Designing an antibody Fv against an anti-sigma factor antagonist

The surface covered by this antibody was mostly helical, with leucine and valine side chains lying between a histidine- and arginine-bearing helix and an acidic edge. It belonged to the anti-sigma B factor antagonist/stage II sporulation protein AA (anti-sigma F factor antagonist) of Nonomuraea solani. All structures and binding effects described here were computed, not measured.

Target sequence: MVLDLGGLTFMDSTGLHVLLRVHGDVRRQGSFLHLAAVRDLPARLLQITEVWDALNIHPSTEAAITTLLDTQALIPRPRRLA

Starting antibody: VH: QVQLQESGPGLVKPSETLSLTCTVSGYSITSGYRWNWIRQPFGKGLEWMGYINSRGSTNFNPSLKNRVTISRDTSKNQFSLKLSSVTAADTAVYYCARIELVGSLAYWGQGTTVTVSS VL: DIQMTQSPSSLSASVGDRVTITCRASQDIDHFLNWYQQKPGKAPKLLIYYTEFLESGVPSRFSGSGSGTDYTFTISSLQPEDIATYFCQQTGSSTSTFGGGTKLEIK

Antibody residues carry HC for heavy chain or LC for light chain, and residues without a prefix belong to the target. Numbering runs sequentially along each chain, without an antibody scheme. Each candidate was made from and compared with the parent, the best design up to that point.

1. HC R34Y/I99V changed two residues that rested against target E50, the CDR-H1 arginine also forming a salt bridge with it. The candidate was expected to be a stronger binder and became the parent. Both new side chains still lay against E50, and although the salt bridge was gone, HC V102 in CDR-H3 gained a backbone-to-backbone hydrogen bond with that residue. A better fit around E50 may have outweighed the lost charge pair, but neither mutation was tested alone.

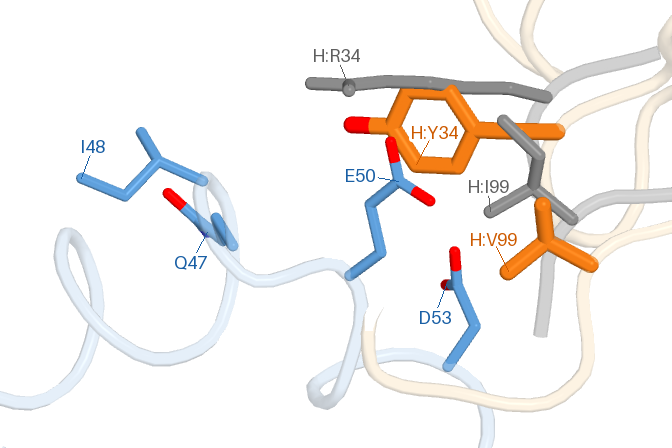
HC R34Y/I99V near Q47, I48, E50 and D53, with old side chains gray, new ones orange and target residues blue. Here and below, any dashes link polar atoms that lie close in one sampled model; the text goes by what most predictions agree on, which may be fewer bonds.

2. HC L101I and LC Y50H altered a CDR-H3 leucine touching V51 and A54 and a CDR-L2 tyrosine covering L16, H17 and L20. The prediction was for a stronger binder, and both mutations were kept. The isoleucine added L20 to the leucine's contacts, while the histidine retained only L20. HC V102 also reached L20, although CDR-H3 lost backbone hydrogen bonds to T49 and E50 and the contact between HC V99 and E50. Closer hydrophobic packing around L20 plausibly paid for these losses.

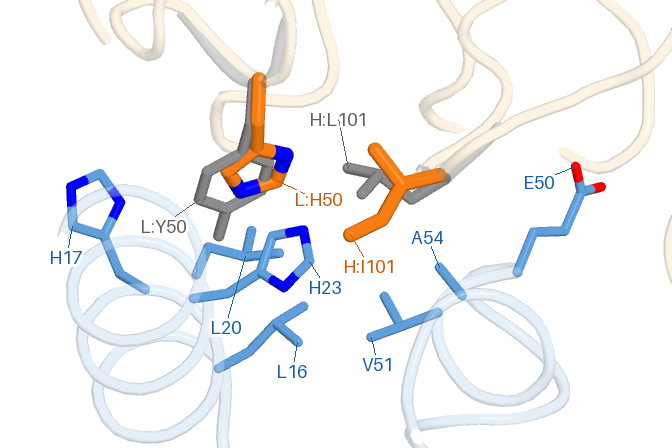
HC L101I and LC Y50H with L16, H17, L20, V51 and A54.

3. HC Y51K and LC F53I replaced a CDR-H2 tyrosine that only grazed E50 and a CDR-L2 phenylalanine lying over H17, L20 and R21. Expected to be a stronger binder, this candidate took over as parent. The lysine formed a salt bridge with E50, and HC V99 regained its contact there. The isoleucine gave up H17 but held L20 and R21. Giving the carboxylate of E50 a positive partner again was a likely benefit, though the two mutations were not separated.

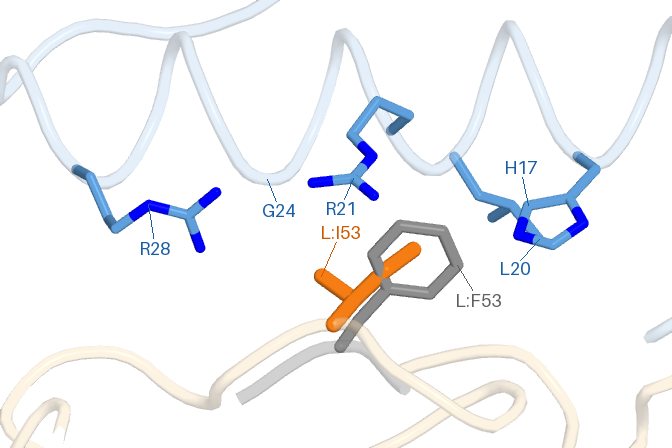
LC F53I beside H17, L20, R21, G24 and R28.

4. HC Y34H/I101T exchanged the tyrosine against E50 and the isoleucine that, in this parent, touched L20, H23, V51 and A54. A weaker binder was expected, so the parent stayed. The histidine still met E50, but the threonine reached only L20 and V51. HC V102 gained a backbone hydrogen bond with T49, while LC H31 lost a contact the parent had with H17. A smaller, more polar side chain probably covered the largely hydrophobic patch less well, though the histidine may also have cost something.

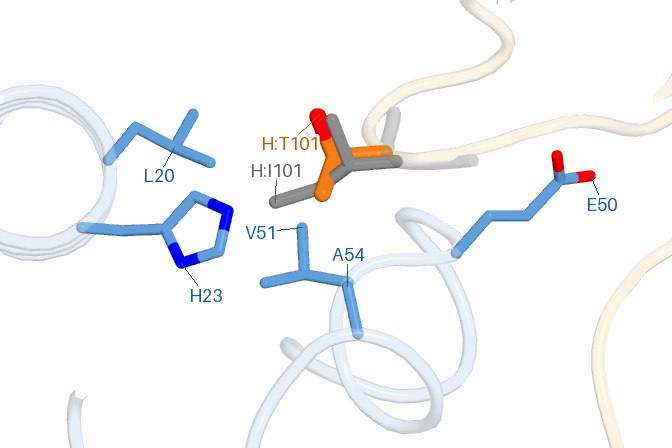
HC I101T among L20, H23, E50, V51 and A54.

5. HC G103Y and LC S56Y placed tyrosines at a CDR-H3 glycine that skimmed T49 and E50 and a CDR-L2 serine at the fringe of R27. This candidate was expected to be a far weaker binder and was dropped. It could not be placed reliably on the target, so its contacts were unknown. One possibility was that a ring had no room where the glycine had let the loop approach the target.

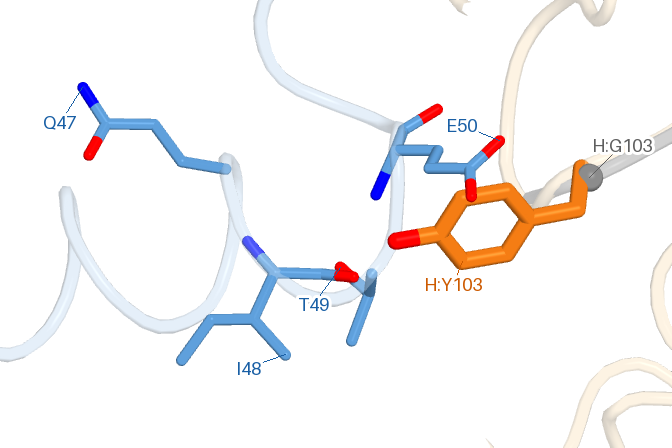
HC G103Y, overlaid on the parent's pose, near Q47, I48, T49 and E50.

6. HC G103D and LC E52Q changed the same glycine and a CDR-L2 glutamate that lay against H17, hydrogen-bonded to it and formed a salt bridge with R21. The calculation pointed to a much weaker binder, leaving the parent in place. No trustworthy binding geometry emerged. Aspartate would have brought negative charge near E50, and neutral glutamine could not have kept the salt bridge, so either mutation could have hurt.

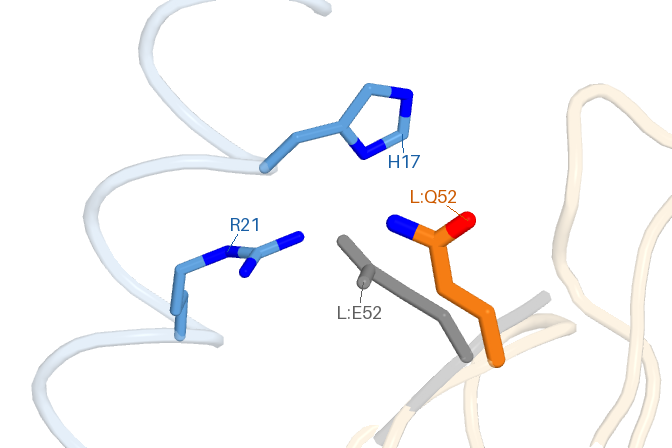
LC E52Q beside H17 and R21.

7. HC Y34H/I101L revisited the tyrosine on E50 and the isoleucine on L20, H23, V51 and A54. The pair was expected to give a weaker binder and was not kept. The histidine stayed on E50 and HC V102 gained the backbone bond with T49, but the leucine touched only V51 and A54. Since leucine and isoleucine are the same size, the narrower coverage suggested that branching mattered, with the histidine's share again unresolved.

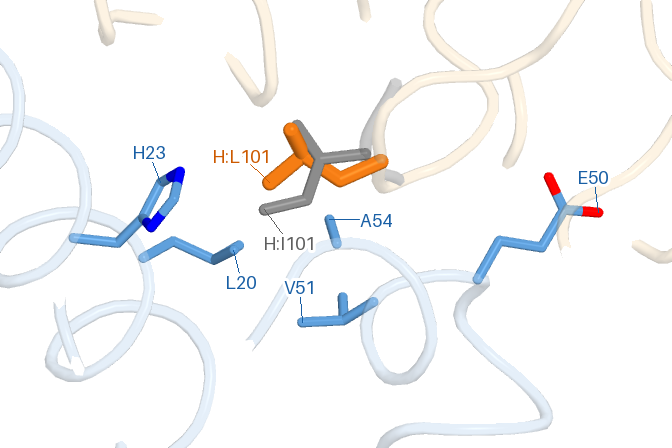
HC I101L among L20, H23, E50, V51 and A54.

8. HC V99A and LC H50Y shortened the valine against E50 and restored tyrosine in place of the histidine, which by now touched both H17 and L20. The parent was retained, as the candidate was predicted to be a weaker binder. The alanine scarcely reached E50. The tyrosine kept the histidine's partners, but LC H31 lost H17. Thinner packing at either site could have explained the decline.

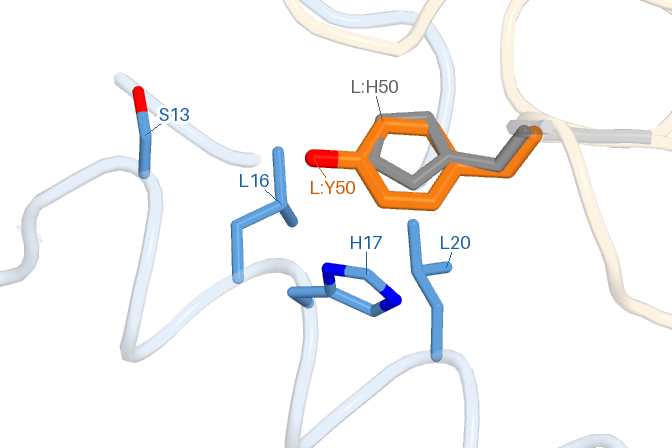
LC H50Y with S13, L16, H17 and L20.

9. HC Y34H/I101G replaced the tyrosine on E50 and removed the side chain spanning L20, H23, V51 and A54. Here a far weaker binder was expected, and the candidate was set aside. The histidine hydrogen-bonded to E50, but the glycine made only glancing contacts. HC V102 lost L20, the loop's backbone hydrogen bonds rearranged, and LC H31 left H17. Because candidates 4 and 7 also carried HC Y34H, the extra loss could be traced to the glycine, which probably left the patch uncovered and loosened the loop.

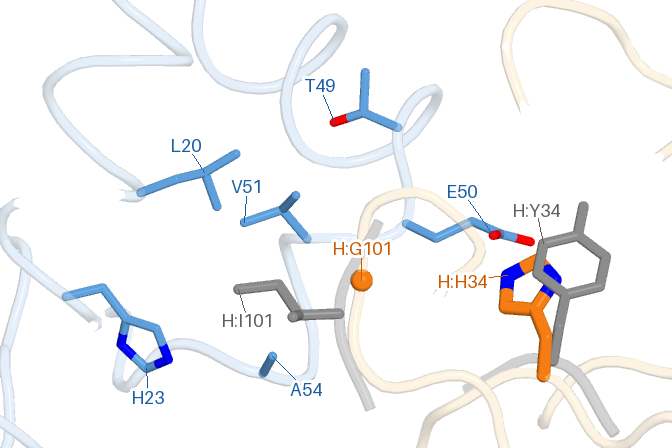
HC Y34H/I101G near L20, H23, T49, E50, V51 and A54.

10. HC S31F/G32Y enlarged two CDR-H1 residues, a serine with no lasting target contact and a glycine that brushed D53. The result was expected to be a weaker binder, and neither mutation was carried forward. The phenylalanine reached P78 and L81 near the target's C terminus, and the tyrosine settled against D53. These added contacts did not explain the outcome.

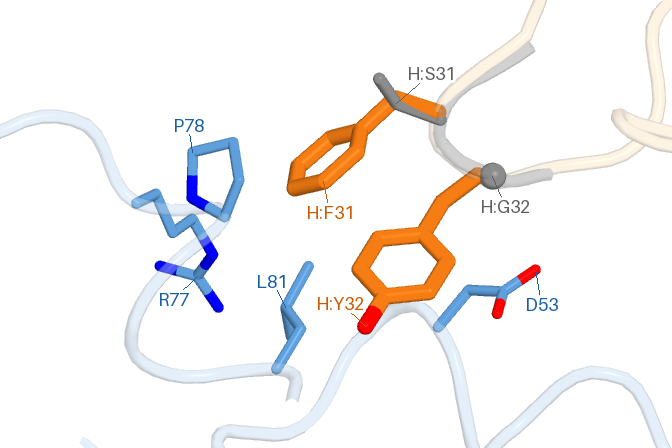
HC S31F/G32Y near D53, R77, P78 and L81, with the parent overlaid on the new pose.

11. HC V102R and LC Y49T changed the valine that touched L20 and shared a backbone hydrogen bond with E50, along with a framework tyrosine lightly touching H23 and G24. Predicted to be a much weaker binder, the candidate was discarded. Its placement was too uncertain for contacts to be read. A long, charged arginine may have been a poor match for L20, while the smaller framework residue may have supported the neighboring loops less well.

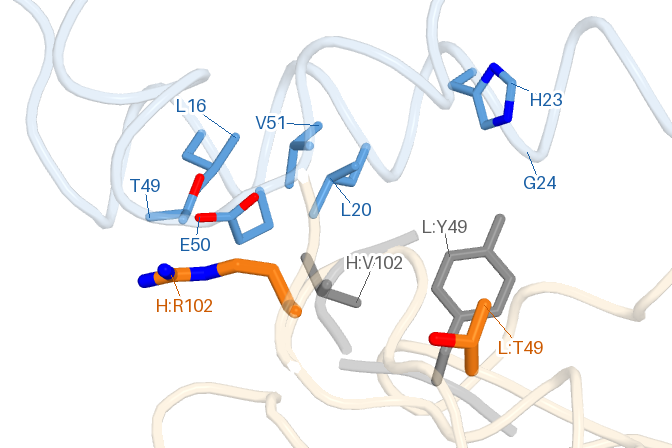
HC V102R and LC Y49T with L16, L20, H23, G24 and E50.

12. HC Y34K/I101E put charges in place of the tyrosine on E50 and the isoleucine on L20, H23, V51 and A54. The expectation was a far weaker binder, so the parent stood. Yet the lysine formed a salt bridge with E50, and the glutamate kept the isoleucine's neighbors and hydrogen-bonded to H23. The CDR-H3 backbone bonds rearranged, with HC V102 trading E50 for T49, and LC H31 lost H17. Stripping water from a carboxylate to set it among nonpolar residues probably cost more than the new polar contacts returned.

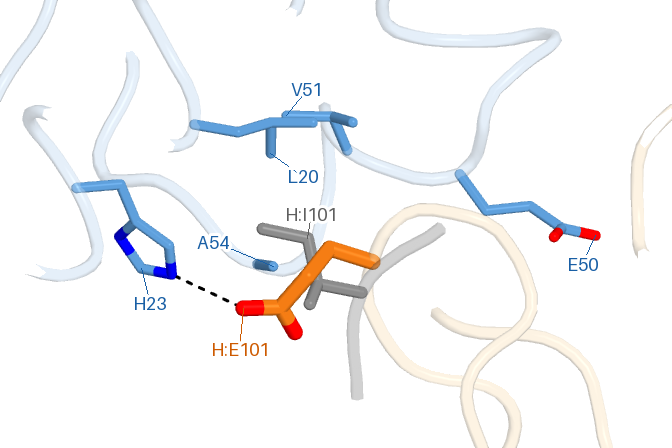
HC I101E among L20, H23, E50, V51 and A54.

13. HC S31N and LC Y49L altered the CDR-H1 serine that had no regular target partner and the framework tyrosine at the edge of H23 and G24. This candidate was expected to be a weaker binder and went no further. Neither new residue held a contact with the target. The interface thus offered little explanation, although an indirect effect on loop support was possible.

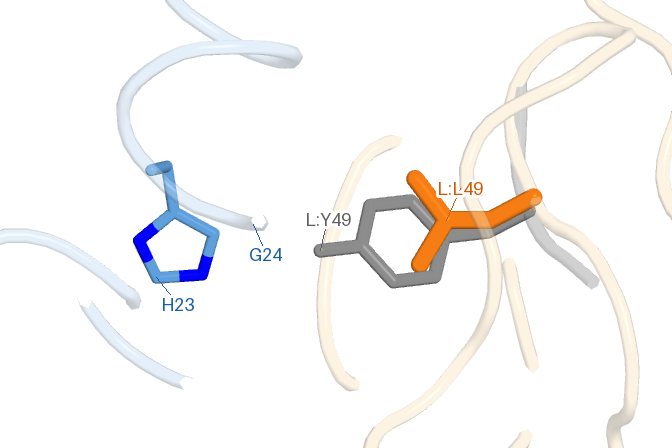
LC Y49L near H23 and G24.

14. HC Y33D and LC I53V changed a CDR-H1 tyrosine and the isoleucine on L20 and R21. The tyrosine lay against D53, hydrogen-bonded to it through its own backbone and also bonded to the backbone of D53. A weaker binder was predicted, and the parent remained. The aspartate kept the bond from its own backbone but set a like charge beside D53, while the valine hardly reached L20 and R21. HC V99 also lost E50, and HC I101 lost H23. Repulsion and reduced packing were both plausible causes.

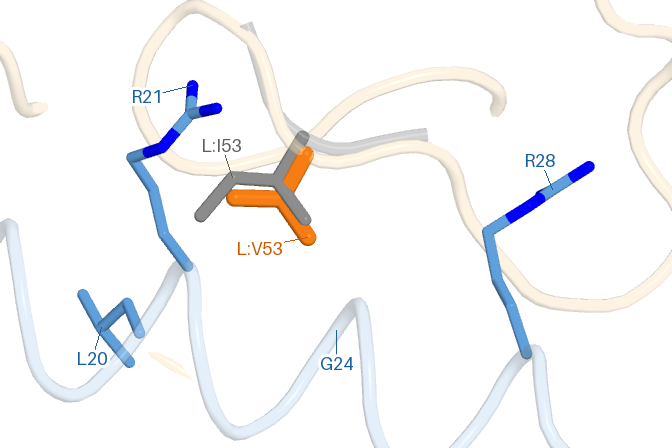
LC I53V beside L20, R21, G24 and R28.

15. HC Y33W and LC F32Q replaced that tyrosine on D53 and a CDR-L1 phenylalanine resting on L16 and T49. Together they were expected to make a weaker binder and were not adopted. The tryptophan preserved the packing and its own backbone bond but lost the bond to the backbone of D53, and the glutamine made no sustained contact. Losing that bond, the aromatic cover over L16, or both probably accounted for the drop.

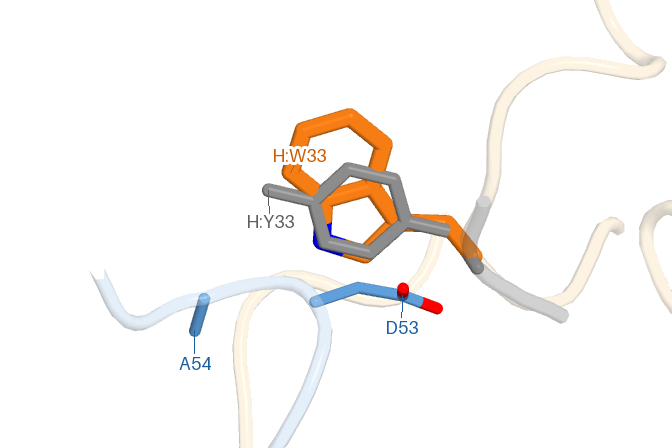
HC Y33W beside D53 and A54.

16. HC Y33R/K51Y exchanged the tyrosine on D53 and reverted the lysine that formed the salt bridge with E50. The modelled outcome was a weaker binder, so the parent was unchanged. The arginine kept the tyrosine's pattern of contacts and added A54, and HC G103 gained a backbone bond to E50. The restored tyrosine, however, only grazed E50. The missing salt bridge was the likeliest cause, consistent with candidate 3, though neither candidate isolated it.

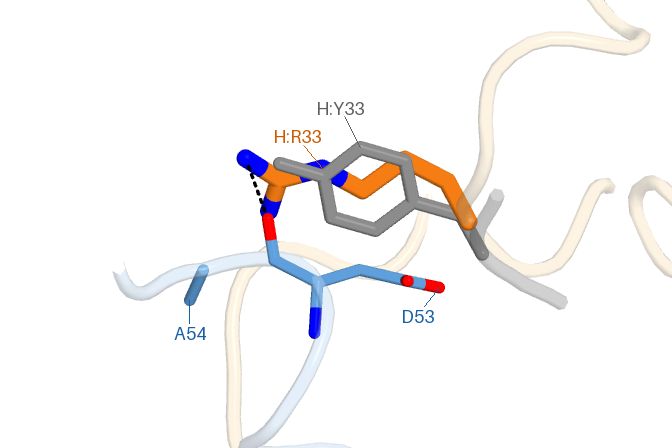
HC Y33R beside D53 and A54.

17. HC V99L/G103E enlarged the valine against E50 and the glycine skimming T49 and E50. It was expected to be a far weaker binder and was rejected. No dependable complex was obtained. Tyrosine, aspartate and glutamate at HC position 103 had all accompanied this result, suggesting a need for glycine's small size or backbone freedom beyond any charge effect, although each came with a second mutation.

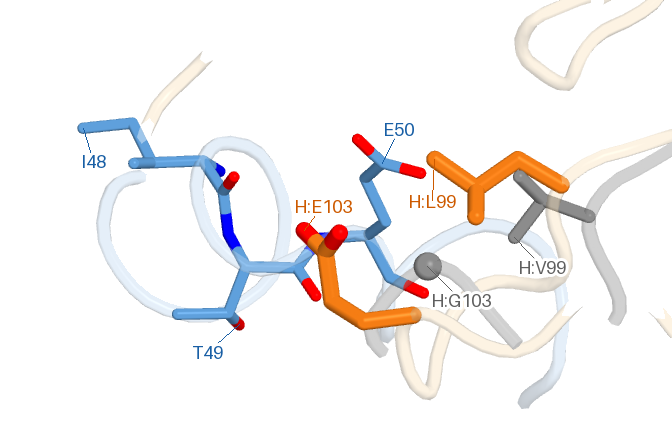
HC V99L/G103E, overlaid on the parent's pose, near I48, T49 and E50.

The best design was candidate 3, which carried HC R34Y/Y51K/I99V/L101I and LC Y50H/F53I. It was expected to be a far stronger binder than the starting antibody, and its interface was predicted with confidence.

Final antibody: VH: QVQLQESGPGLVKPSETLSLTCTVSGYSITSGYYWNWIRQPFGKGLEWMGKINSRGSTNFNPSLKNRVTISRDTSKNQFSLKLSSVTAADTAVYYCARVEIVGSLAYWGQGTTVTVSS VL: DIQMTQSPSSLSASVGDRVTITCRASQDIDHFLNWYQQKPGKAPKLLIYHTEILESGVPSRFSGSGSGTDYTFTISSLQPEDIATYFCQQTGSSTSTFGGGTKLEIK

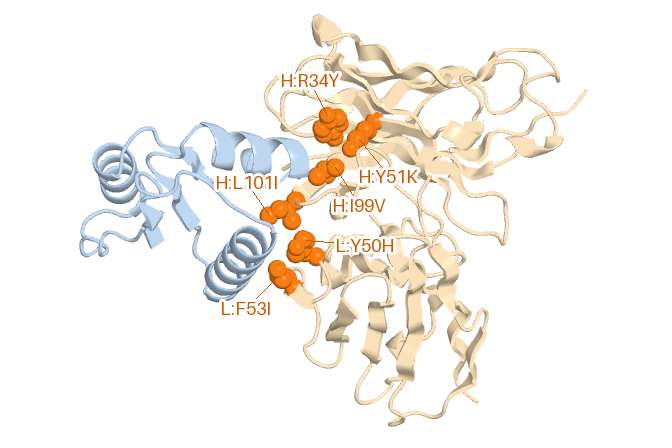
The final complex, with the target pale blue, the antibody pale orange and side chains that differ from the start as orange spheres.

Against this target, the predictions favored surrounding E50 with a tyrosine at HC 34, a valine at HC 99, a positive lysine at HC 51 and a backbone hydrogen bond from HC V102. On the patch formed by L20, H23, V51 and A54, they favored the beta-branched, nonpolar HC I101, with HC V102 and LC I53 adding cover over L20. At the edges, the preferred design kept aromatic HC Y33 on D53 and LC F32 on L16 and T49, histidines LC H31 and LC H50 against H17, and acidic LC E52 paired with R21. Hydrogen bonds from LC D30 to S13 and from the LC L54 backbone to R28 completed the interface.

Since the mutations came in pairs, most single-position lessons remained inferences. The predictions most strongly disfavored candidates that replaced HC G103, put a charge at HC 101 or HC 102, or removed the side chain at HC 101. They also went against smaller residues at LC Y49, an acid beside D53 and bulky rings at HC 31 and HC 32, even where those rings added contacts.